Student: The target is a 2OG-Fe dioxygenase family protein from Gammaproteobacteria.

Target sequence: MSSIILKRDPYGLDDWEQFKNSWNHLQIDTYMADGGTYRKRKYATLSSPASSGEWVLEPHQPHYQGLYYNNLNGGVERHYEPIDDDVVYSNAFNQILKLGCNIFSQQSPEADWHIETHQFRIEANGEISGKPTPEGIHRDGVDFILMMMINHQNLSGGVTTIYDLDKKPLTRFSLNQAMDTAVLNDHNLFHGVSEILQDNPEQNTIRDVLVATYRKKT

Starting binder: MEDMTVVELLEKLAFEAFEEINKEMEEKGIEEEDAVIVIPLKPDEDNDEDGVIRMKAKHYLFKN

Tutor: Every structure and outcome here is a computed prediction, with no experimental measurement behind it.

Student: What does the binder mutant F18->L + I37->T do?

Tutor: Predicted binding is essentially unchanged, so the starting binder remains the current lead. In the binder's helix, F18 rests against target I103, Q107 and V183, while the smaller leucine keeps only Q107. In its first strand, position 37 trades a backbone hydrogen bond with target V183 for one with N185. Binder I39 now meets V183, which may offset the missing ring.

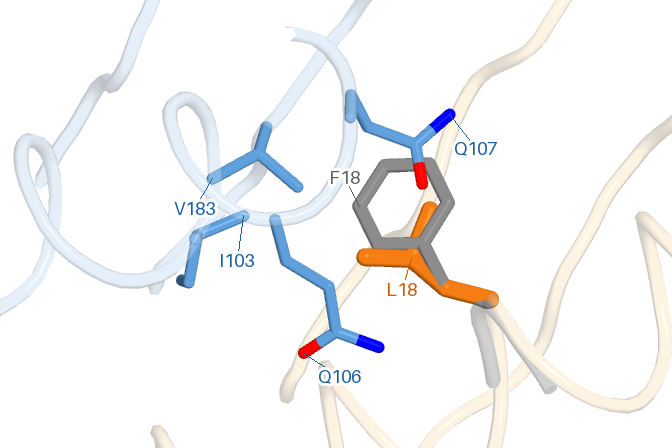
F18->L is shown with the old side chain in gray, the new one in orange, and target I103, Q106, Q107 and V183 in blue. Here and below, any dashes link polar atoms that lie close in one sampled model; the description keeps to bonds found in a majority of the models.

Student: What about V6->D?

Tutor: That swap is predicted to impair binding. The helix valine sits against target P10, Y11 and M179. Aspartate keeps M179 and forms a salt bridge with target R8, but loses the proline and tyrosine. The charge pair probably cannot repay the lost nonpolar contact.

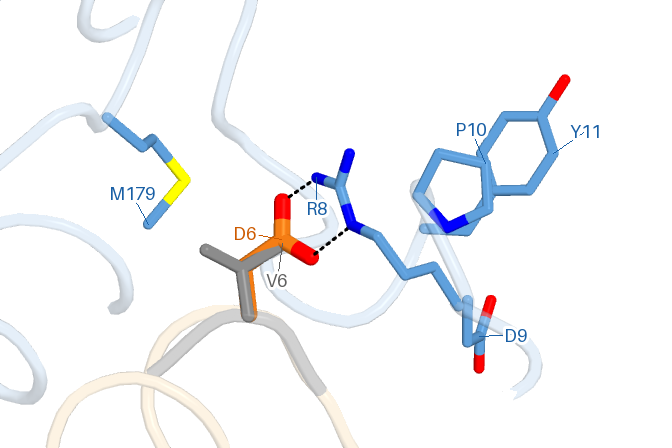
V6->D is shown with target R8, P10, Y11 and M179.

Student: And F15->I?

Tutor: Predicted binding stays about level. On the helix, F15 touches target N102, I103 and Q106. Isoleucine retains the last two, and binder L10 picks up target T181. A smaller hydrophobic side chain seems sufficient, though it offers no advantage.

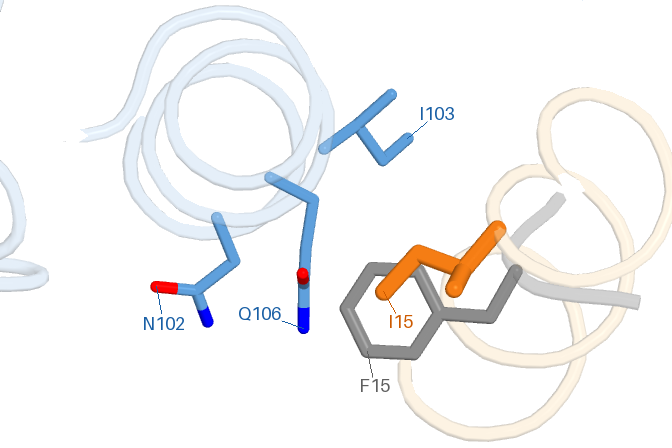
F15->I appears beside target N102, I103 and Q106.

Student: How does F18->Y + F62->L fare?

Tutor: The modelled interface is about as good as before. Tyrosine keeps target I103 and Q107 but gives up V183, which binder I37 now touches. In the binder's second strand, leucine meets target L170 and L189 just as F62 does, suggesting that this patch does not require a ring.

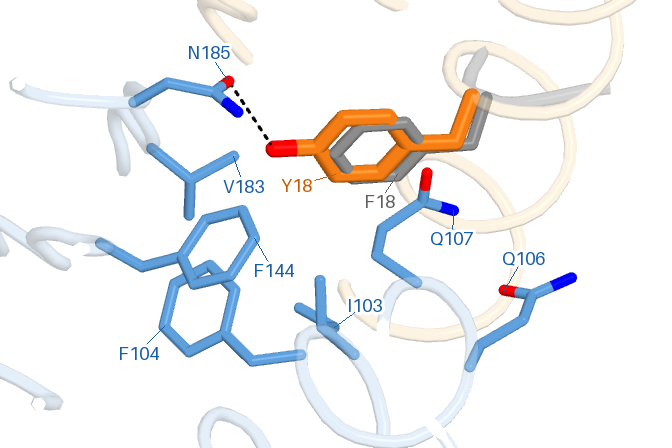
F18->Y is shown among target residues including I103, Q107 and V183.

Student: What happens with D3->Y?

Tutor: Predicted binding is effectively unchanged. D3, in the binder's opening loop, only grazes target L6 and K7. Tyrosine lies against target I5 and K7, and binder E2 and I53 gain backbone hydrogen bonds to target I5 and I4, respectively. Added contacts do not always make a better design.

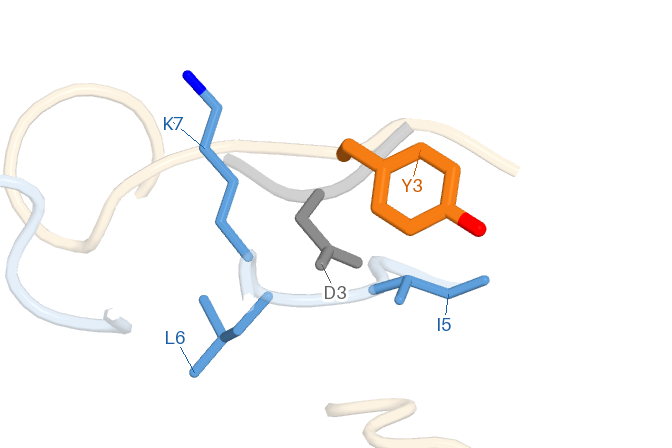
D3->Y is drawn with target I5, L6 and K7.

Student: And I37->L?

Tutor: It is computed to be unfavorable. Leucine keeps the backbone hydrogen bond to target V183 and even adds packing there, so the contacts do not explain the result. One possibility is that this position prefers a side chain branched at its beta carbon, which suits strands. Isoleucine and the threonine in the earlier mutant both have that shape, and leucine does not.

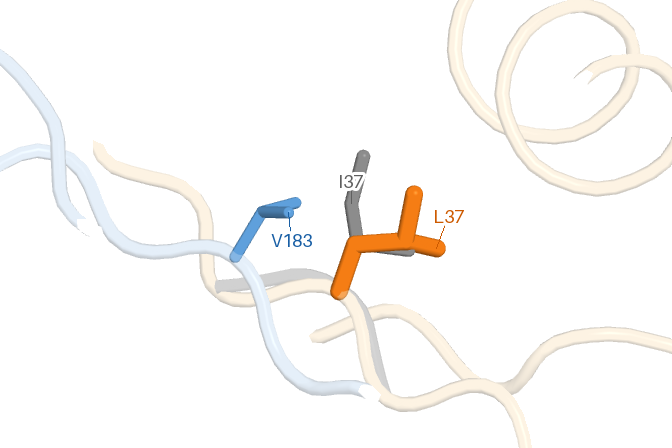
I37->L is shown next to target V183.

Student: What does F18->I do?

Tutor: It leaves predicted binding much the same. Where phenylalanine leans on target I103, Q107 and V183, isoleucine merely brushes I103, Q106 and Q107, and binder I37 takes up contact with V183. Together with the leucine and tyrosine mutants, this suggests a tolerant position.

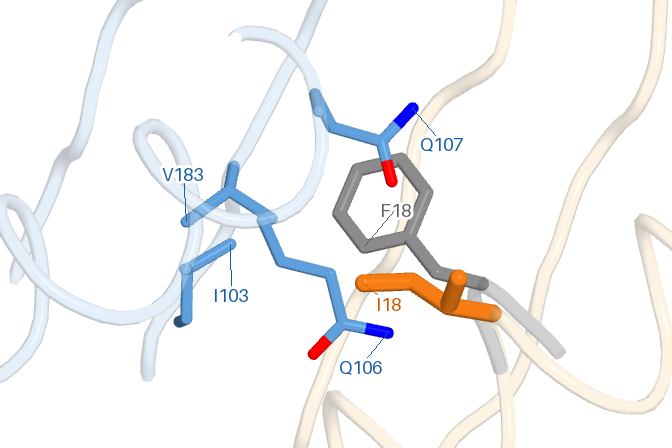
F18->I appears with target I103, Q106, Q107 and V183.

Student: How about D3->N + F15->I?

Tutor: The modelled interface holds steady, and the starting binder is still the current lead. Asparagine loses the faint contact D3 has with target L6 and K7. Isoleucine again keeps target I103 and Q106 without N102, while binder N22 gains a hydrogen bond to target Q107.

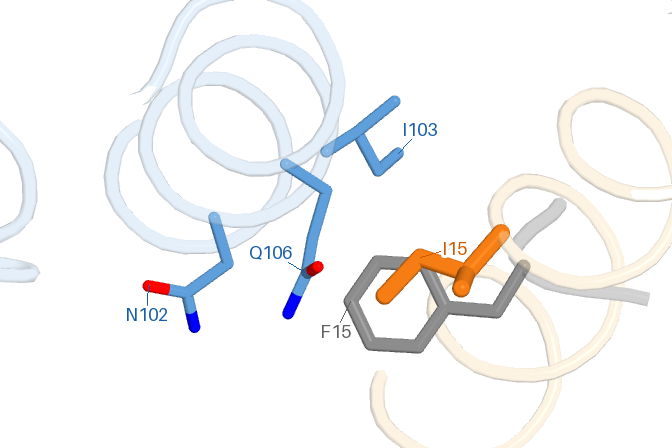
The F15->I swap of this pair is shown with target N102, I103 and Q106.

Student: What about E32->K?

Tutor: This is predicted to improve binding, and the mutant becomes the current lead. The loop glutamate has no lasting contact with the target, whereas lysine hydrogen-bonds to the backbone of target Q107. Lysine can donate to a carbonyl oxygen, which a charged glutamate cannot. Binder A35 and I37 also gain hydrogen bonds through their backbones to target N188 and N185, so anchoring the loop may steady the adjoining strand.

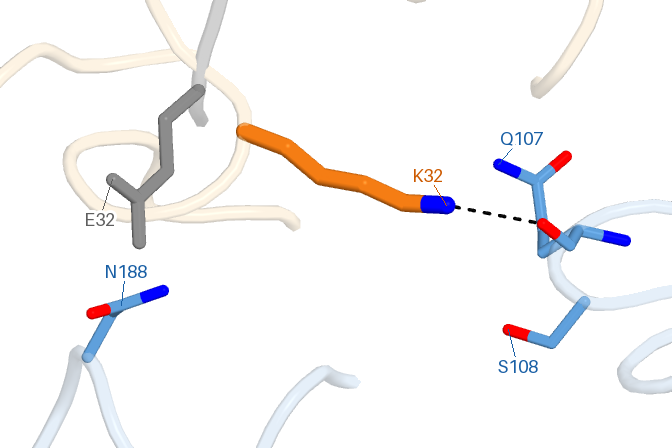
E32->K is drawn with target Q107, S108 and N188.

Student: And A57->W?

Tutor: The modelled interface deteriorates sharply. A57, in the second strand, shares a backbone hydrogen bond with target S2. Tryptophan loses it and hardly reaches target M1, and those new bonds from binder A35 and I37 disappear too. The broad, rigid ring may disturb how the strands sit.

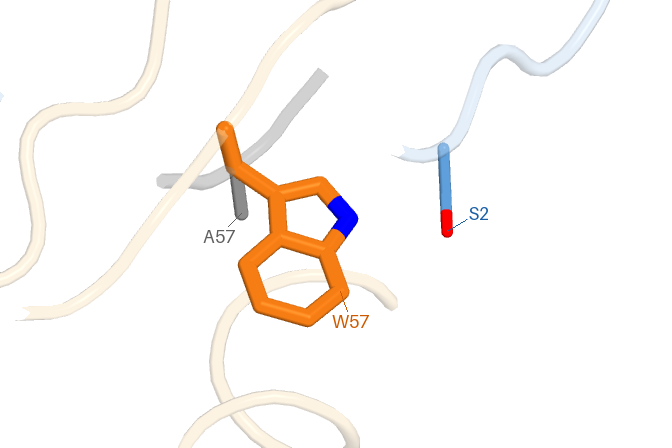
A57->W is shown near target S2.

Student: What does R54->Y do?

Tutor: Predicted binding is greatly reduced. In the current lead, this second-strand arginine lies along target I5, while tyrosine only skims target S3 and I4. Binder helix residues L9, L10 and L13 also lose their contacts with target L6, T181 and I4, respectively. A flexible, positive side chain may fit beside the target's N-terminal strand better than a ring.

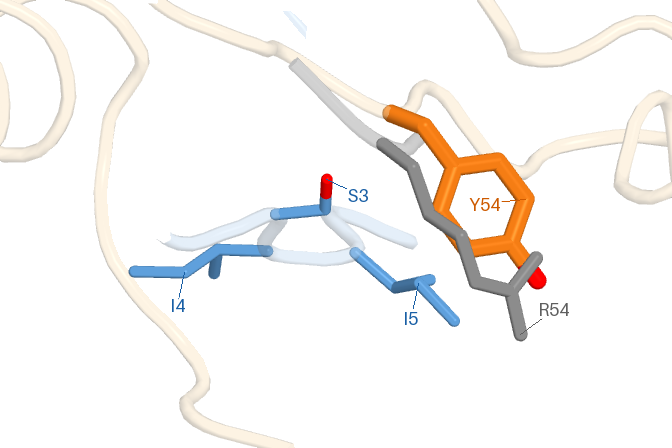
R54->Y appears with target S3, I4 and I5.

Student: How does P43->K fare?

Tutor: It is computed to be favorable, and joins E32->K in the current lead. The first-strand proline makes only glancing contact with target Q177 and D180. Lysine settles against Q177, and its backbone hydrogen-bonds to D180. Proline lacks an amide hydrogen and restricts the chain, so its removal may matter as much as the new side chain.

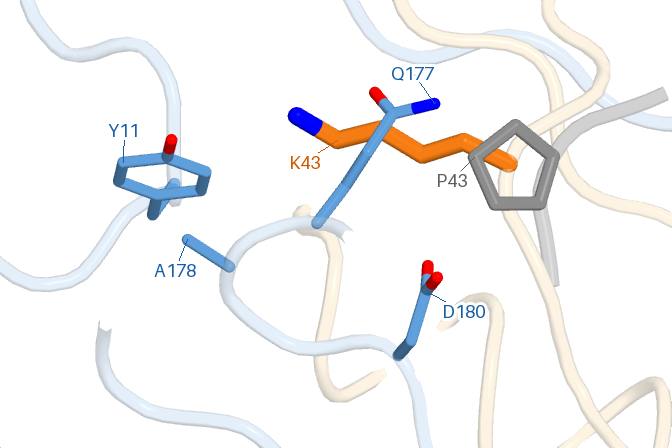
P43->K is shown with target Y11, Q177, A178 and D180.

Student: What happens with P40->V + A57->R?

Tutor: The modelled interface improves, and both swaps enter the current lead. Valine touches target F173, as the proline does. A57 has no stable target contact by this stage, and arginine just brushes target S2. Elsewhere, binder N22 gains a hydrogen bond to target Q107, and the backbones of binder K32 and A35 bond to target N188. Valine generally suits a strand better than proline, but neither swap appears alone, so the credit cannot be assigned.

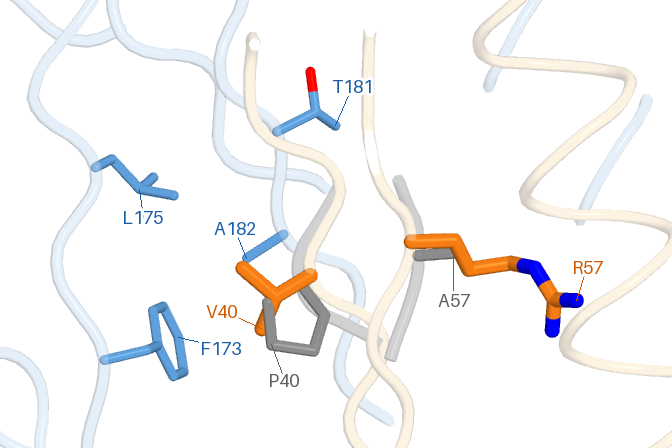
P40->V + A57->R is shown with target F173, L175, T181 and A182.

Student: And E33->S?

Tutor: Predicted binding is reduced. Neither loop residue engages the target much: glutamate grazes target N188, and serine N185. Yet the binder shifts position, losing the hydrogen bonds just gained by N22, K32 and A35, while binder D34 takes up target N188. The effect is probably indirect, through the shape of the loop.

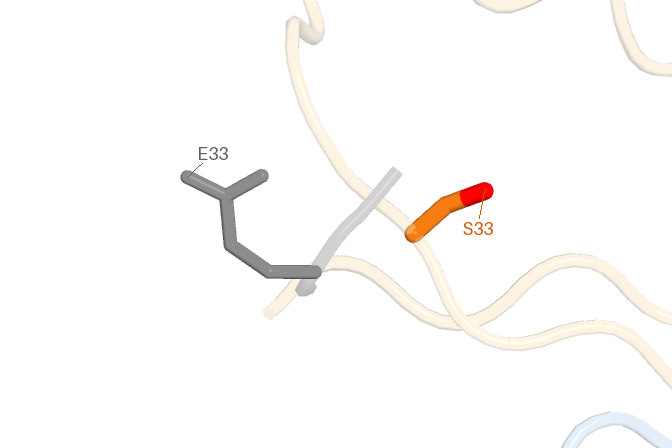
E33->S is shown with the old binder laid onto the new pose and no target residue near enough to draw.

Student: What about V38->I + L41->Y?

Tutor: This first-strand pair is predicted to impair binding. V38 nestles against target I162, F173 and L184, and isoleucine loses L184. Tyrosine keeps the backbone bond from position 41 to target T181 and adds packing there, but hydrogen bonds from binder N22 to target Q107 and binder K43 to target A178 vanish. Extra bulk may unseat the strand, though either swap could be responsible.

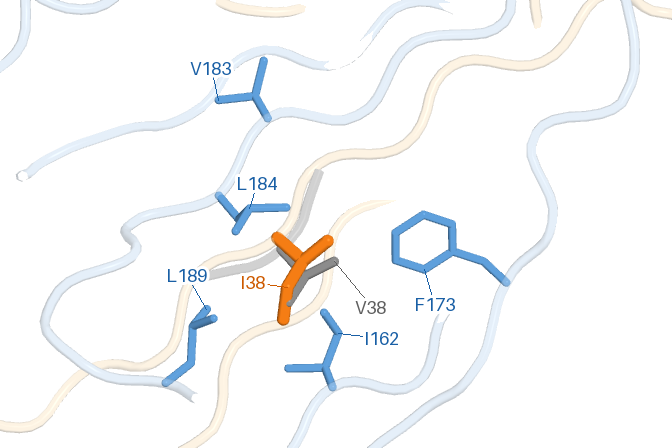
V38->I is drawn with target I162, F173, V183, L184 and L189.

Student: How does R54->K fare?

Tutor: Predicted binding is about the same, so arginine stays. In the current lead it only skims target S3 and I4, and lysine touches target I5 just as lightly. Set beside the tyrosine result, this fits a preference for a flexible, positive side chain.

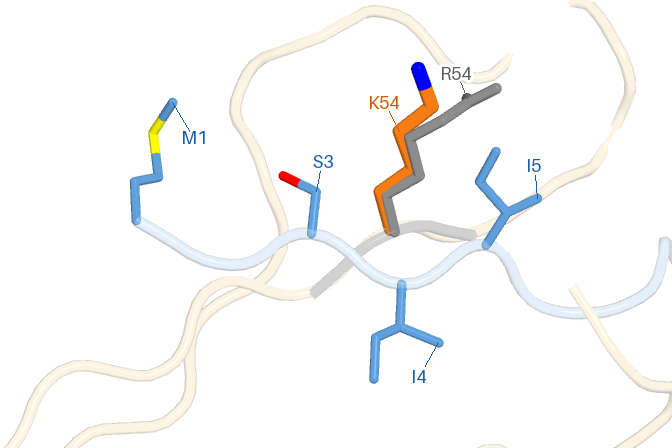
R54->K appears with target M1, S3, I4 and I5.

Student: And K56->H?

Tutor: That swap is computed to be strongly unfavorable. The second-strand lysine has only a faint contact with target S2, and histidine has no persistent one. So small a difference does not explain so large a drop.

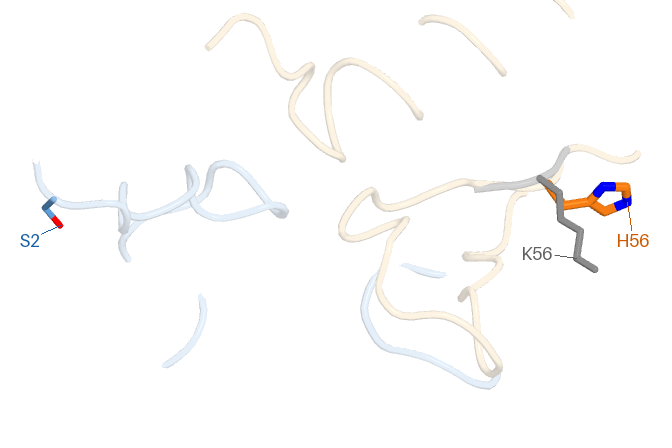
K56->H is shown near target S2.

Student: Which design is best overall?

Tutor: The current lead, carrying E32->K + P40->V + P43->K + A57->R. Its predicted binding is much improved over the start, and its interface is modelled with confidence.

Final binder: MEDMTVVELLEKLAFEAFEEINKEMEEKGIEKEDAVIVIVLKKDEDNDEDGVIRMKRKHYLFKN

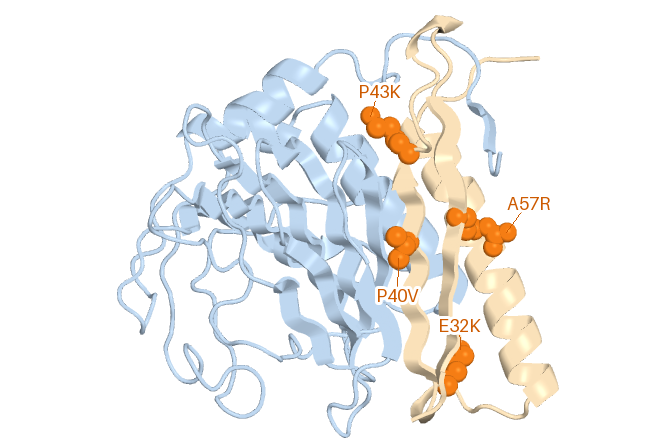
The whole final complex is shown with the target in pale blue, the binder in pale orange, and side chains that differ from the start as orange spheres.

Student: So what does this target want from a binder?

Tutor: The predictions favor a largely hydrophobic helix face alongside a strand that pairs with the target's backbone. On the helix, binder V6 meets target Y11 and M179, V7 and L10 meet target L99, and A14, F15 and F18 gather around target I103. Position 6 does better with valine than aspartate, while 15 and 18 accept other sizeable, mostly nonpolar side chains.

In the first strand, binder I37, I39 and L41 pair with the backbone of target N185, V183 and T181, while V38 and V40 cover target F173. The predictions favor beta-branched residues at 37, 38 and 40, although the evidence at 38 and 40 comes from paired swaps. They also favor lysine over proline at 43 and over glutamate at 32. In the second strand, binder Y60 and F62 supply packing around target L170 and T171, and long, positive side chains fit at 54, 56 and 57.

The swaps to avoid, by these predictions, are the aromatic ones tried at 54, 56 and 57, aspartate at 6, leucine at 37, serine at 33, and added bulk at 38 and 41 together. Even binder residues that scarcely meet the target, such as E33 and K56, can matter to predicted binding.